Researcher: The target is tail assembly chaperone gp38 from Yersinia.

Target sequence: MVYYSATLNGFIPAEWRFDGTYNINTWPGDAVLLSDKESDKYWKVTPAGGKVLGSVSGRPAWVDIPPITIDELIYCAVQNKRVRKEVADSEIDWRQDAVDAEEASKKEISELAAWKKYRVALMRIDISKAPDINWPESPNVA

Starting nanobody: QVQLVETGGGLVQPGGSLRLSCTASGFIFEHFEMTWYRQAPGKQRELVAVIFSPDDPTNYTDSVRGRFTISRDNTKNMVYLQMNSLKPEDTAVYYCNVGSTLSWGQGTQVTVSS

Modeller: All complexes here are modelled, so structures and binding outcomes are predicted rather than measured.

Researcher: What does P54D+T101R do to the nanobody?

Modeller: Predicted affinity holds level, so the start remains the reference. In CDR2, P54 (numbering each chain sequentially) packs against target P13, W16 and K44, and its backbone hydrogen-bonds to K44. Aspartate trades these for a salt bridge to K44, perhaps an even exchange. In CDR3, either residue at 101 only grazes the target.

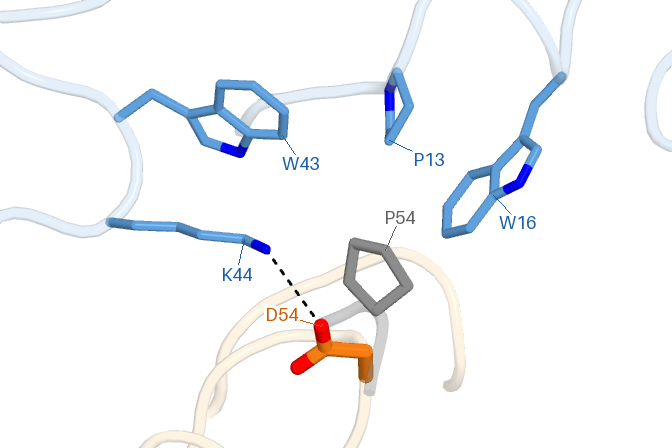
P54D near target P13, W16 and K44, with the old side chain gray, the new orange and target residues blue. These views use one predicted model apiece and draw its polar contacts as dashes; the text goes by what most predictions agree on, which may be fewer bonds.

Researcher: What about S53K?

Modeller: It is predicted to strengthen binding and becomes the reference. The CDR2 serine hardly reaches the target, whereas lysine packs against target W16 and makes a backbone hydrogen bond with W43. Its long aliphatic stem probably suits the tryptophan ring, outweighing contacts lost elsewhere.

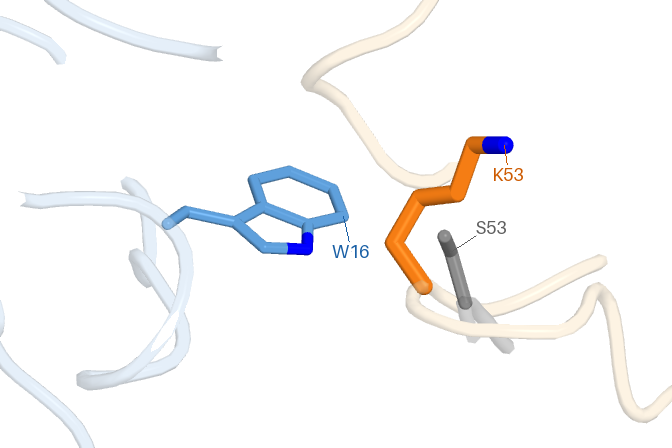
S53K beside target W16.

Researcher: And H31G+T101G?

Modeller: That candidate ranks far worse, with no reliable pose. In the reference, CDR1's H31 rests against target W16, T21 and Y22 and hydrogen-bonds to Y22, while T101 meets target V52. Glycines remove both side chains and may loosen the loops, but their effects can't be separated.

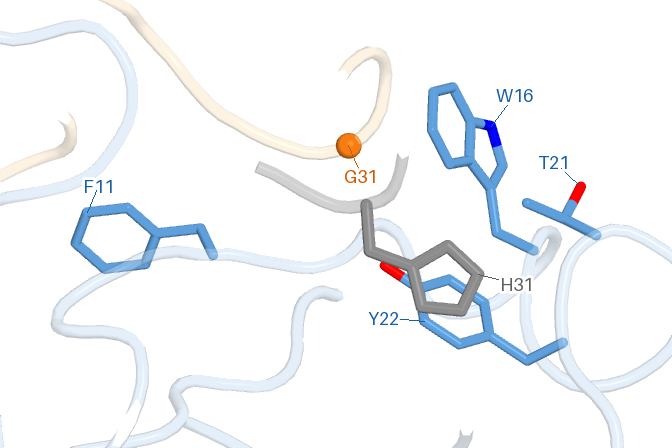
H31G near target W16, T21 and Y22.

Researcher: How does F52W+S100F fare?

Modeller: Predicted affinity rises, and both substitutions carry forward. In CDR2, tryptophan keeps phenylalanine's packing on target K44 and V45. In CDR3, S100 only brushes target N9, but F100 packs on P47 and forms a backbone-to-backbone hydrogen bond with the target strand at L53. Neighbouring T101 and L102 gain contacts too. The ring may seat CDR3, though neither substitution earns sole credit.

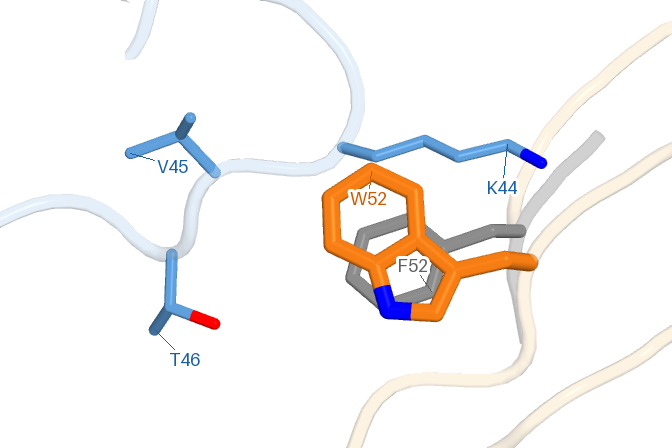
F52W beside target K44, V45 and T46.

Researcher: What about T101R alone?

Modeller: It ranks worse. Threonine packs against target N9, while arginine merely skims L8. The nanobody's H31 also loses its packing on target W16 and its hydrogen bond to Y22. The long, charged side chain seems to fit less well here.

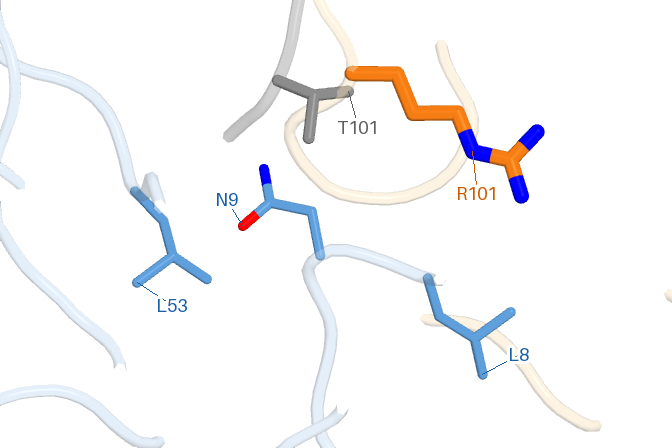
T101R near target L8, N9 and L53.

Researcher: And W52Y+F100S?

Modeller: Predicted affinity falls sharply, and no dependable pose emerges. The substitutions alter the ring against target K44 and V45 and remove the one against P47. Earlier designs dock with S100, so tyrosine or the combination may be responsible.

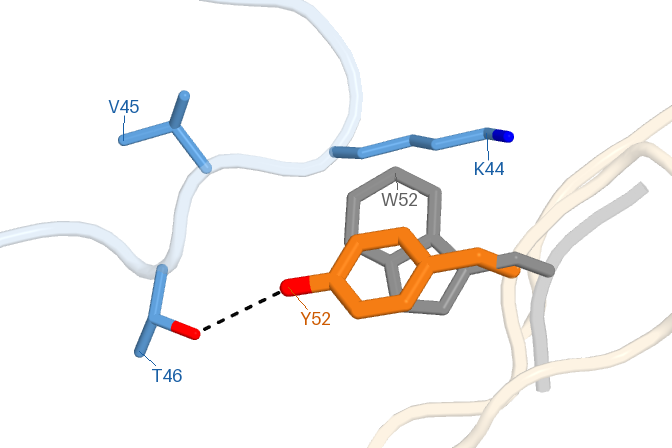
W52Y beside target K44, V45 and T46.

Researcher: What happens with V50Q?

Modeller: It is predicted to weaken binding greatly, leaving the pose uncertain. This CDR2 valine has only slight contact with target T46, so contacts don't explain the loss. A longer, polar side chain may crowd the nanobody's own packing.

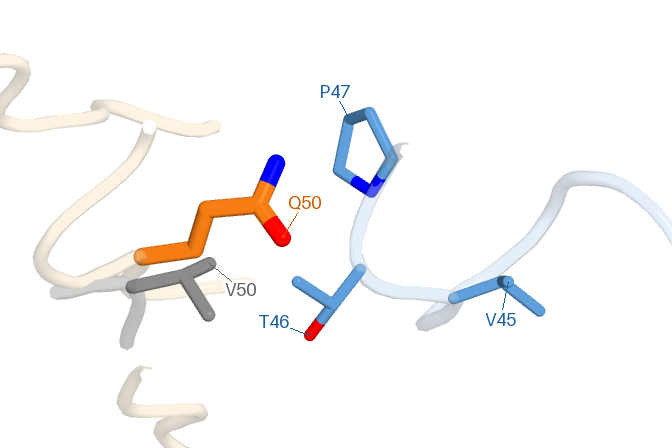
V50Q near target V45, T46 and P47.

Researcher: How about I28S+K53R?

Modeller: It ranks about the same, and the reference stands. Serine gives up the CDR1 isoleucine's contact with target T26, while arginine packs on W16 as lysine does. Either long, basic side chain seems able to cover that ring.

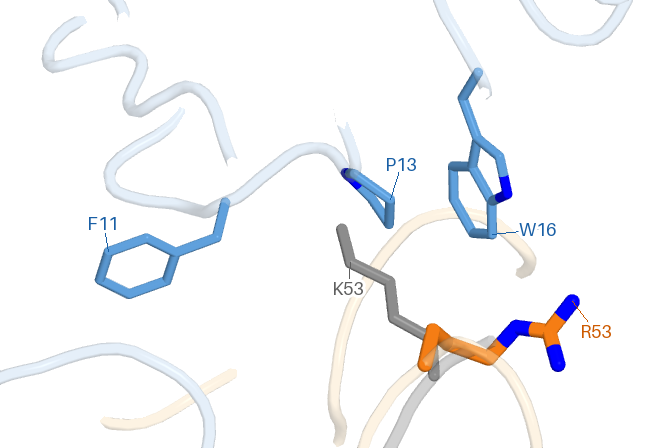
K53R near target F11, P13 and W16.

Researcher: What does H31W+W52R do?

Modeller: Predicted affinity falls steeply, with no trustworthy pose. Tryptophan may be too bulky where H31 hydrogen-bonds to target Y22 and the T21 backbone. Arginine replaces the ring lying on target K44 and could repel that lysine. Either might be the cause.

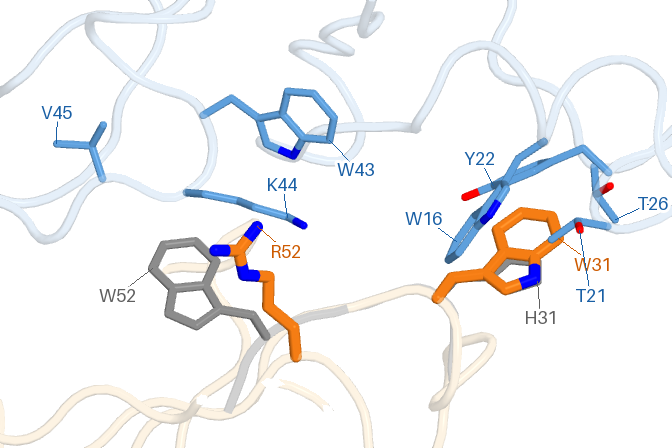
H31W+W52R laid onto the reference pose, near target T21, Y22, K44 and V45.

Researcher: And F32Y?

Modeller: This one ranks worse. In CDR1, phenylalanine packs against target L8, but tyrosine holds no stable contact, and the nanobody's I28 comes off target T26. The added hydroxyl may sit less comfortably beside a leucine.

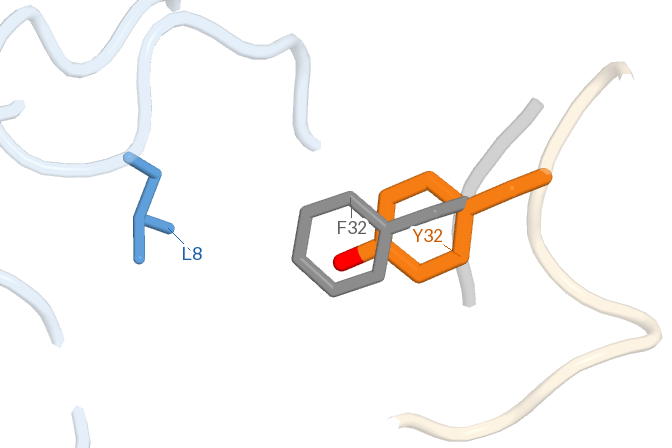
F32Y beside target L8.

Researcher: What about P54Q+L102M?

Modeller: The pair is predicted to strengthen binding, giving a new reference. Proline by now packs only on target W16. Glutamine packs on P13 and W16 and hydrogen-bonds to E15 and K44, since its amide can both donate and accept. In CDR3, methionine keeps leucine's contacts with target V52 and P66. The nanobody's H31 loses its Y22 hydrogen bond, while W52 gains target T46. The contacts suggest glutamine matters more, but it isn't isolated.

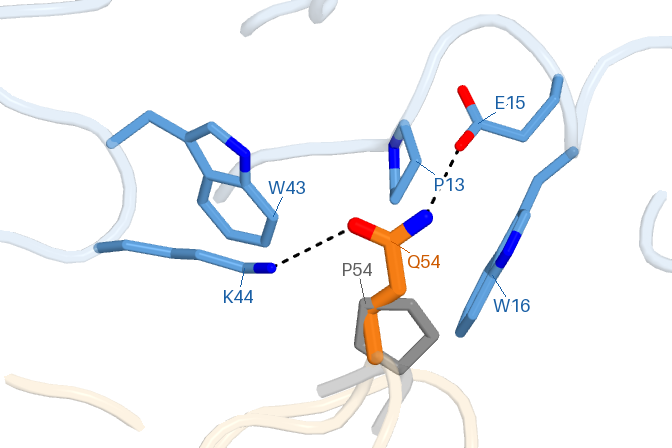
P54Q among target P13, E15, W16 and K44.

Researcher: How does F100G fare?

Modeller: It ranks far worse and finds no convincing pose. F100 packs on target T46 and P47, and its backbone pairs with L53. Glycine could still make that bond, so lost packing and added flexibility are the likelier causes.

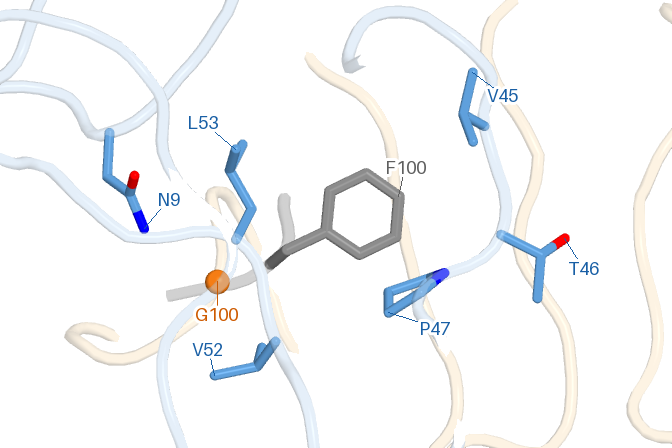
F100G near target T46, P47 and L53.

Researcher: And T101R+M102L?

Modeller: Predicted affinity falls. Threonine's light touch on target N9 and V52 gives way to no lasting contact, while leucine still packs on V52 and P66. The nanobody's L47, W52 and F100 all lose target T46. The result echoes T101R alone, although leucine may contribute.

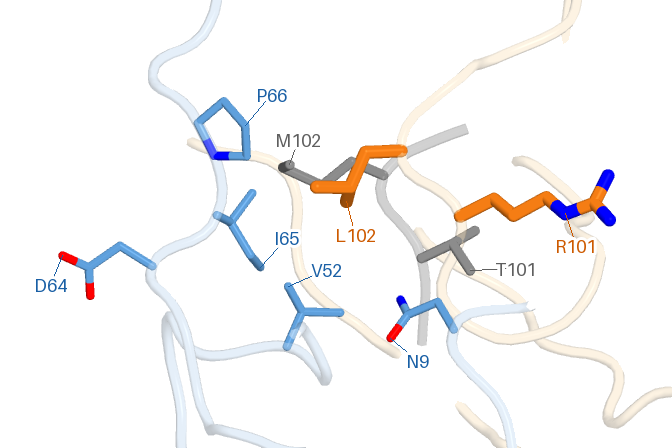
T101R+M102L near target N9, V52 and P66.

Researcher: What does F32Y do on this reference?

Modeller: Predicted affinity is essentially unchanged, so F32 stays. Tyrosine only grazes target L8, where phenylalanine packs against it. The cost apparently depends on the surrounding design, and the contacts don't show why.

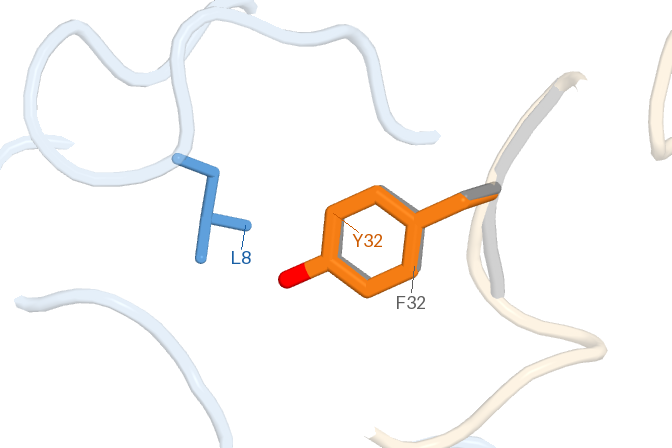
F32Y next to target L8.

Researcher: What about H31A+F100L?

Modeller: It is predicted to weaken binding substantially, and the pose shifts. Alanine loses histidine's hold on target T21 and Y22. Leucine leaves target T46, P47 and L53 and only brushes W135. Changing both apparent anchors probably lets the nanobody slide, though their shares are unknown.

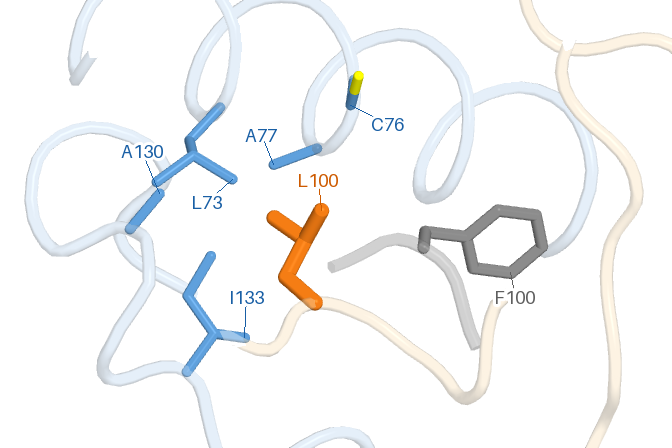
F100L with the reference laid onto the candidate's pose, near target L73, C76 and I133.

Researcher: Which design ranks best overall?

Modeller: The one carrying F52W+S53K+P54Q+S100F+L102M, which ranks far better than the start and has a confidently predicted interface.

Final nanobody: QVQLVETGGGLVQPGGSLRLSCTASGFIFEHFEMTWYRQAPGKQRELVAVIWKQDDPTNYTDSVRGRFTISRDNTKNMVYLQMNSLKPEDTAVYYCNVGFTMSWGQGTQVTVSS

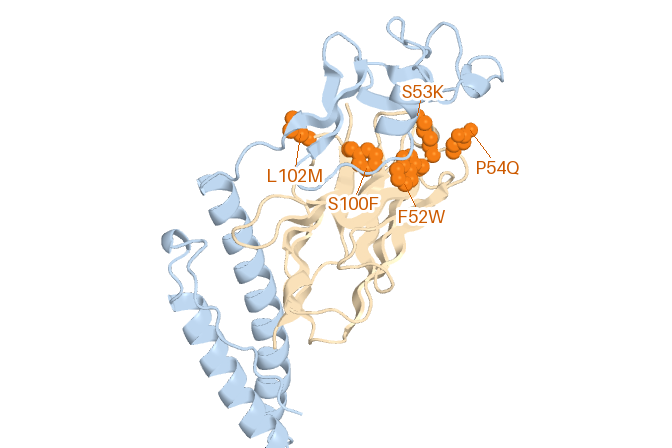
The whole final complex, target pale blue and nanobody pale orange, with side chains that differ from the start as orange spheres.

Researcher: What does this target want from a binder?

Modeller: The predictions favor aromatic nanobody residues along the target's W43 to P47 loop: tryptophan at 52 and phenylalanine at 100, whose backbone pairs with target L53. Around target W16, they favor a long, basic residue at 53 and glutamine at 54, reaching E15 and K44. Histidine at 31 suits target T21 and Y22, phenylalanine at 32 suits L8, and a hydrophobic residue at 102 covers V52 and P66.

The framework also meets the target, including a salt bridge from R45 to target E72 and hydrogen bonds from Q109 and T111 to target N80, though no substitution tests these.

The predictions disfavor glutamine at 50 and glycine at 100, and arginine at 101 and tyrosine at 32 are at best neutral. Replacing H31 or W52 looks risky, although that evidence comes only from paired substitutions.